# Shaping a nanobody against DNA phosphorothioation-associated protein 4

The starting design is a 122-residue nanobody, modelled against a largely helical site on DNA phosphorothioation-associated protein 4 from Thermodesulfobacteriota. All structures and binding effects here are computed predictions, not experimental findings.

Target (possibly a single domain): MTESSKNSLNSSQRKSPPGSKRIFRATDKEELIQELLSEQIGIFKEIWRVMLFAAMVGYKNGRREPLKNVESGKGIDQATFGNCPAWPGILYLMALVVTQSSDSLSGSQSAEDLRVAAFQEYANGGLTLIRDFFGTRVLDLDGFLSFIDSQIKNDNYQVDLNLSI

Starting design: QVQLQESGGGLVQAGGSLRLSCAASGRTSSIKAMGWFRQAPGKEREFVAAVLWSGGSTYNADSVKGRFTISRDNAKNTVSLQMNSLKPEDTAVYYCAALDINLSKLEFSLYWGQGTQVTVSS

Predicted starting complex, target first:
Amino acid sequence: MTESSKNSLNSSQRKSPPGSKRIFRATDKEELIQELLSEQIGIFKEIWRVMLFAAMVGYKNGRREPLKNVESGKGIDQATFGNCPAWPGILYLMALVVTQSSDSLSGSQSAEDLRVAAFQEYANGGLTLIRDFFGTRVLDLDGFLSFIDSQIKNDNYQVDLNLSI
Amino acid sequence: QVQLQESGGGLVQAGGSLRLSCAASGRTSSIKAMGWFRQAPGKEREFVAAVLWSGGSTYNADSVKGRFTISRDNAKNTVSLQMNSLKPEDTAVYYCAALDINLSKLEFSLYWGQGTQVTVSS
């Protein structure tokens, strides 16, 4: 590794997280994500905002789902979350809150794998919940606001249930 | 929004001690964790220590285990980092961070302080 090369290409060579592992979406959620990004909804301007929202929904409801299939060319570079300057802290502290384990807090590659898996899988779970809410209905702004209302007024206490291991 | 104010940085000789403090103000009721990160010149920002608000469990990075202790103040919106047996390798800007998860508004945010310099001379 040369000191004269400090560009983003060298970030793929770095062993220390954060920022090196890409964030993926399940392929079966891609159409839903594009609908959420549409001007008809008008709420989400960038895909990383959709992913953060979905992770919140998944976390709130205790819904964590493995990604069955990913499209290798559609990973989101963690630098894209740079319009959220808090991103490195989000990944670390979110991983701590959801796993309650120091295994996710080191600089090792395996720890970054755990952090990224937690985020991706909660986002995938959240997207499932949004899709299930709409079923065959058209996703429009009024419907999305109804989804949000159902989540805010939901009294199933997912926060308390997340204490179960 | 949450505002974080760090204090306690400075210059210290190797083997010495410093105590950093971070006070959170503003809408703090949905903070779920607070912690410290550090960034040395030319390096990535790295995790140092954190405390979970629920239950109060604390966690340290391996590089500082046994030397640094994070604690919550009795005021509950303040965390401190006691740094003992300091080494030149601990020289960095130390940033306080707070993770806010407001489920009633579906808001998920991390807040950073402006950082405080810690310099450990040999």

Residues are numbered sequentially along each chain, not by an antibody scheme. The binder's CDR3 lays I101, L103, L106 and F108 over a surface including target F53, M56, Y59 and I90. In CDR2, binder L52 and Y59 meet target L96 and Q100, while framework F37 and F47 cover target Y92.

## Step 1

Binder L52 rests on target L96, V97 and Q100, and binder L106 on target F53, I148, Q151 and I152. What does L52S/L106E do?

Result: The variant ranks far lower, with no reliable pose. Both replacements put polar groups against largely oily surfaces, so either could be responsible.

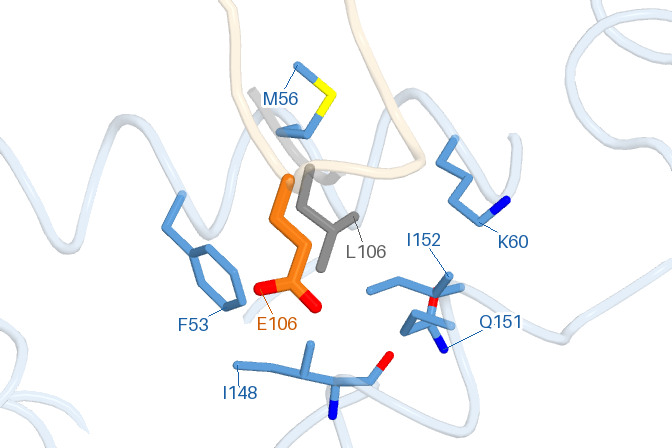
L106E near target F53, I148 and I152, overlaid on the earlier pose, with the old side chain gray, the new one orange and target residues blue. Here and below, any dashes link polar atoms that lie close in one sampled model; only those that persist from model to model count as bonds in the text.

## Step 2

Neither binder S54 nor Y111 keeps steady contact with the target. How does S54K/Y111Q fare?

Result: It is expected to be a stronger binder and becomes the best design so far. The new residues make no lasting contact either, leaving the gain unexplained.

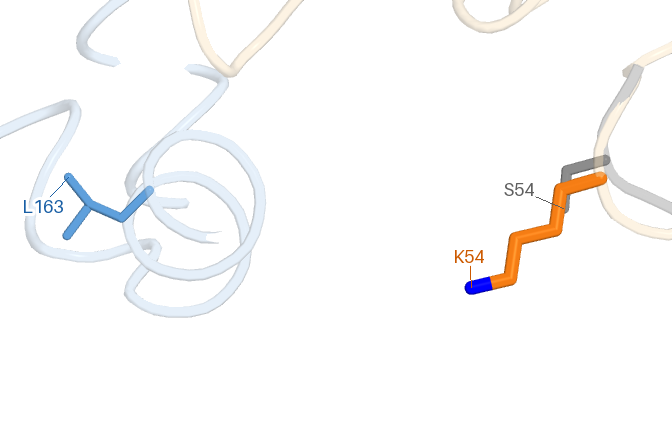
S54K, shown with target L163.

## Step 3

Binder L52 lies against target L96, V97 and Q100, and binder L103 against target Y59 and K60. What follows from L52N/L103W?

Result: The pair ranks far lower and yields no dependable pose. Asparagine may suit the oily patch poorly, or tryptophan may be too bulky.

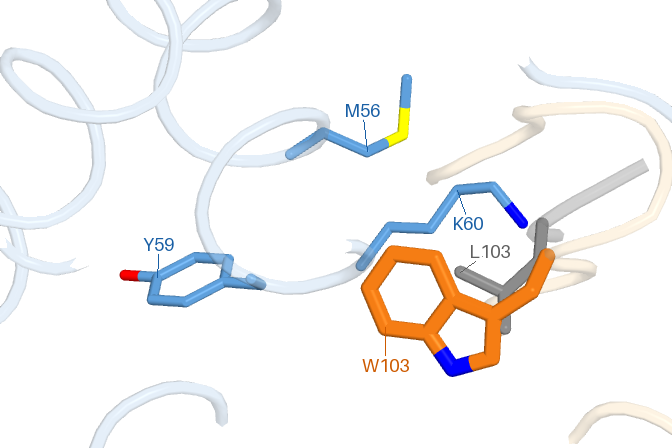
L103W with target M56, Y59 and K60.

## Step 4

Binder F108 sits on target M56 and I90. What happens with F108W?

Result: The ranking is about level, so phenylalanine stays. Tryptophan hydrogen-bonds to the backbone of target L52 and touches target L52, A55, M56 and M94. The larger ring apparently fits without adding much.

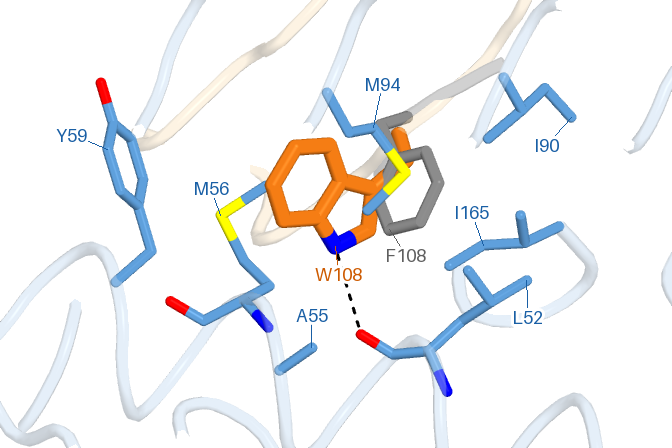
F108W among target L52, A55, M56 and M94.

## Step 5

Binder A33 grazes target L93 and V97, while binder E107 brushes target M56. How does A33L/E107W compare?

Result: A much weaker binder is expected, and no pose is trustworthy. Either larger side chain might crowd the interface.

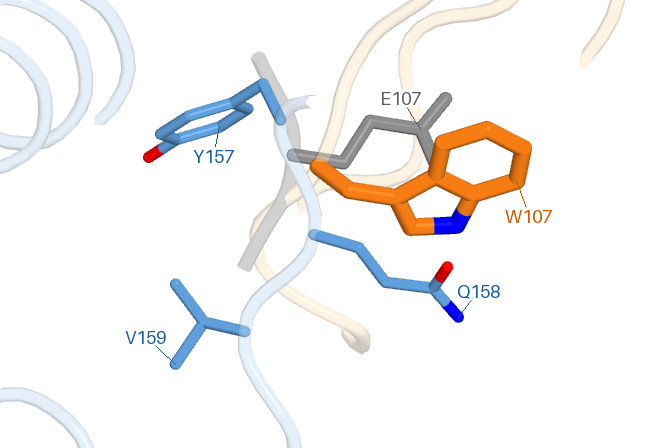
E107W with target Y157, Q158 and V159.

## Step 6

Binder L52 covers target L96, V97 and Q100, and binder L106 now meets target F53, M56, K60 and Q151. What comes of L52I/L106F?

Result: This design ranks lower. Phenylalanine additionally reaches target V57 and I148, but isoleucine retains only target L96. Branching nearer the backbone may spoil the fit at binder position 52, though the replacements are not separated.

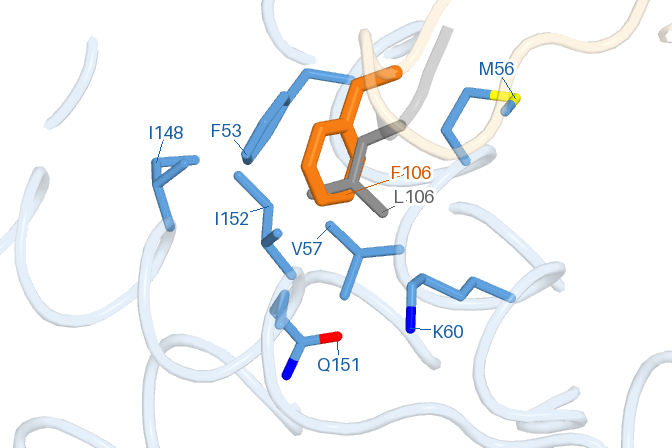
L106F among target F53, M56, V57 and I148.

## Step 7

Binder Y59 contacts target L96, Q100, S101, S102 and L105, hydrogen-bonding to the Q100 backbone. Binder E107 skims target M56. What does Y59W/E107D change?

Result: Expect a weaker binder. Aspartate keeps the same light touch, while tryptophan loses target Q100, S101 and the hydrogen bond. The missing tyrosine hydroxyl is a plausible cause.

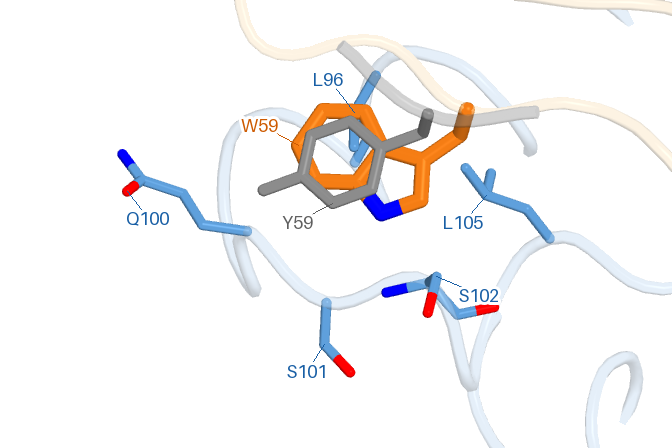
Y59W beside target L96, Q100, S102 and L105.

## Step 8

Binder L52 sits against target L96, V97 and Q100, and binder L99 against target L93. Where does L52Q/L99D rank?

Result: It ranks far lower, without a credible pose. Every polar replacement at binder position 52 has accompanied such a drop, suggesting a need for hydrophobic packing, although each had a partner.

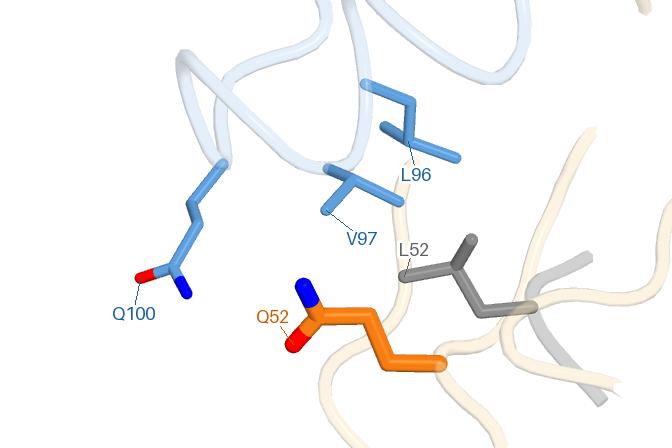
L52Q with target L96, V97 and Q100.

## Step 9

Binder A97 lightly touches target L93, and binder L103 leans on target Y59 and K60. What is the effect of A97M/L103W?

Result: The variant is expected to be a weaker binder. It docks differently, with methionine on target L145 and tryptophan on target F44 and R49. The added bulk may disfavor the earlier arrangement.

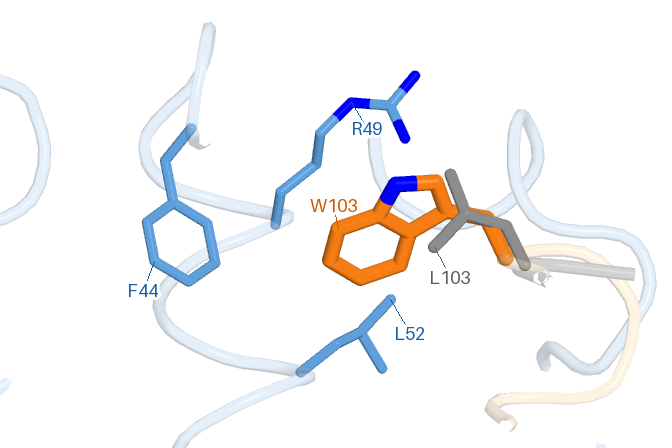
L103W with target F44, R49 and L52, the old binder overlaid on the new pose.

## Step 10

Binder L99 contacts target L93. What does L99D do alone?

Result: It ranks higher and is carried forward. The pose shifts, and aspartate lies against target Y59 and hydrogen-bonds to it. Binder R27 gains a salt bridge with target D155, and binder K32 reaches target V97. Binder L103 trades target Y59 for F53, while binder L106 leaves target M56 and Q151.

A polar partner probably makes the new charge acceptable. This also points to L52Q as the liability in step 8.

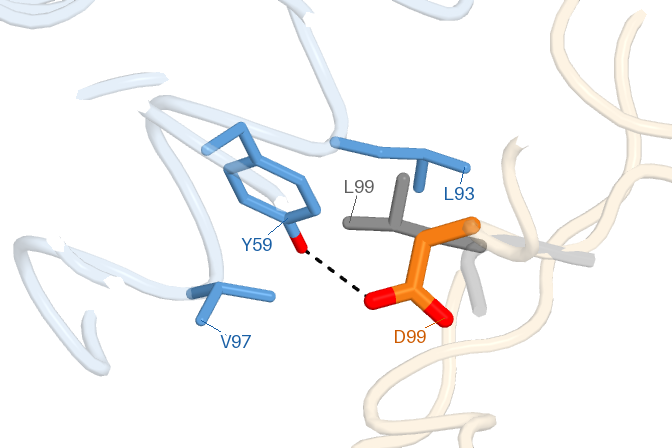
L99D with target Y59, L93 and V97, the old binder overlaid on the new pose.

## Step 11

Binder I101 rests on target M56 and Y59, and binder L110 on target G89, I90 and L93. How does I101L/L110K turn out?

Result: A much stronger binder is expected, making this the best design so far. Leucine nestles against target L52, M56 and I90, and its backbone hydrogen-bonds to target K60. Lysine has no steady contact.

Binder A33 and D99 now lie on target L93, which binder F37 leaves, and binder R45 hydrogen-bonds to the target P85 backbone. Binder R27 loses its salt bridge, and binder Y59 its hydrogen bond. Leucine may fit this hydrophobic patch better, but neither replacement can take sole credit.

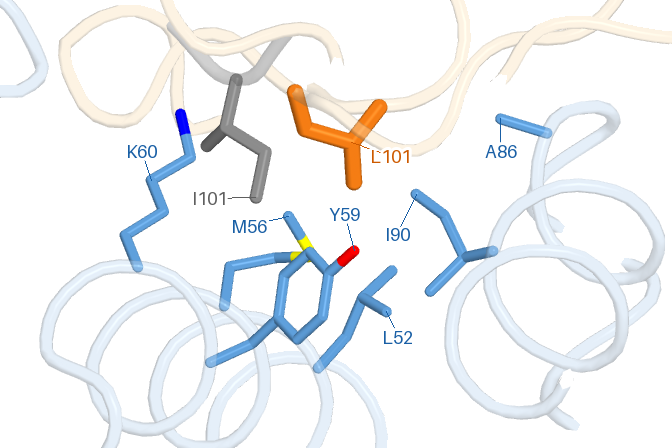
I101L among target L52, M56, K60 and I90.

## Step 12

Binder S30 has no steady contact, and binder A98 just reaches target G89, I90 and L93. What does S30I/A98V bring?

Result: The design ranks far lower and has no convincing pose. Valine might crowd the target helix, though an effect of isoleucine on CDR1 is also possible.

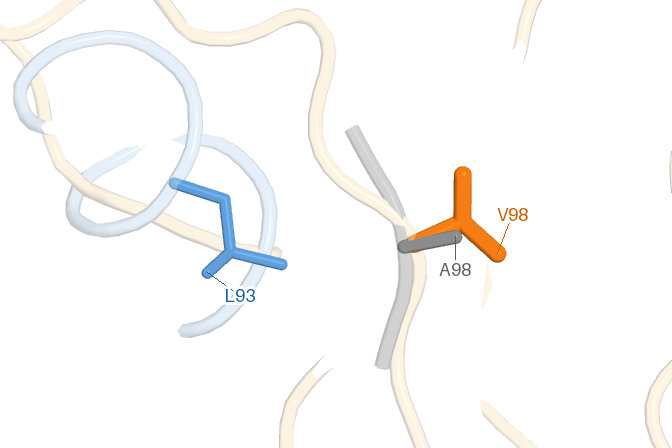
A98V near target L93, overlaid on the earlier pose.

## Step 13

Binder S30 makes no lasting contact with the target. How does S30N compare?

Result: Expected binding is essentially unchanged, and serine stays. Asparagine brushes target K60 and D155, and binder R27 regains its salt bridge with target D155. These peripheral contacts seem to add little.

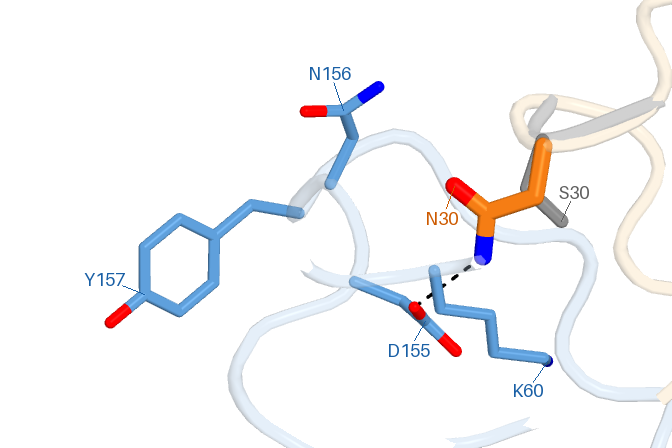
S30N near target K60 and D155.

## Step 14

Binder D100 forms a salt bridge with target K60, and binder F108 now lies against target L52, F53 and C84. What happens with D100S/F108Y?

Result: The pair ranks far lower, with its pose uncertain. Serine removes the bridging charge and tyrosine brings a hydroxyl to an oily surface, so either may be costly.

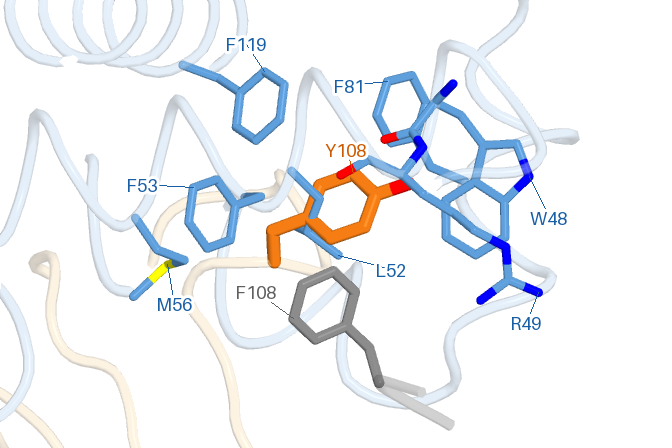
F108Y near target L52, F53 and M56, overlaid on the earlier pose.

## Step 15

Binder Q111 has no steady target contact. What follows when Q111Y restores the original residue?

Result: A much weaker binder is expected, with no reliable pose. Glutamine is clearly preferred over tyrosine in this design. Contacts do not explain why, but an effect on CDR3 shape is possible.

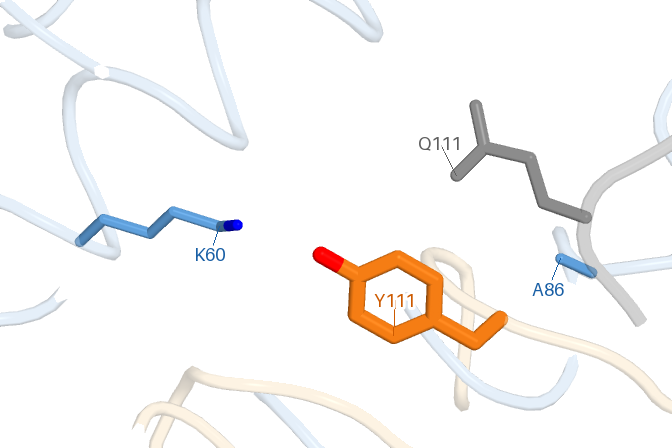
Q111Y with target K60 and A86, overlaid on the earlier pose.

## The best design overall

The design from step 11 carries S54K/L99D/I101L/L110K/Y111Q. It ranks far higher than the start, and its interface is confidently predicted.

Final design: QVQLQESGGGLVQAGGSLRLSCAASGRTSSIKAMGWFRQAPGKEREFVAAVLWKGGSTYNADSVKGRFTISRDNAKNTVSLQMNSLKPEDTAVYYCAADDLNLSKLEFSKQWGQGTQVTVSS

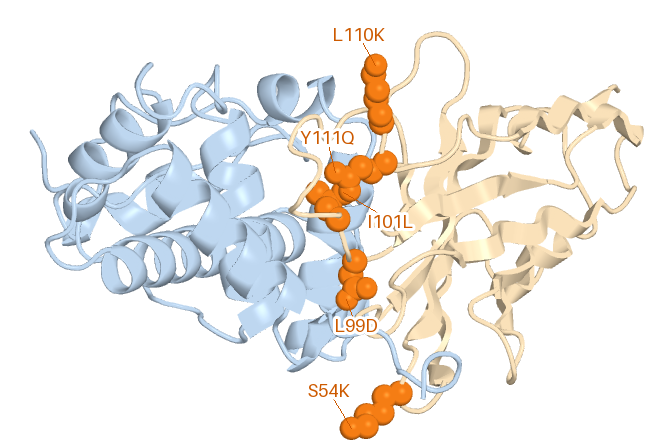
The final complex, with the target pale blue, the binder pale orange and side chains that differ from the start as orange spheres.

## What this target wants

The predictions favor hydrophobic coverage of two neighboring surfaces. Binder L101, L103, L106 and F108 cover the first, around target L52, F53, M56 and I90. Binder F37, F47, L52 and Y59 cover the second, around target Y92, L96, V97 and L105, with leucine the safest choice at binder position 52.

They also favor acidic residues where the target offers a partner: binder D99 by target Y59, and binder D100 by target K60. Of these, only D99 is tested alone. Binder Q111 is worth keeping despite its lack of steady contact.

The main thing to avoid is a polar residue at binder position 52. Extra bulk at binder positions 33, 97, 98, 103 and 107 also looks risky, as do tryptophan at 59, glutamate or phenylalanine at 106 and tyrosine at 108, though all these warnings rest on paired replacements.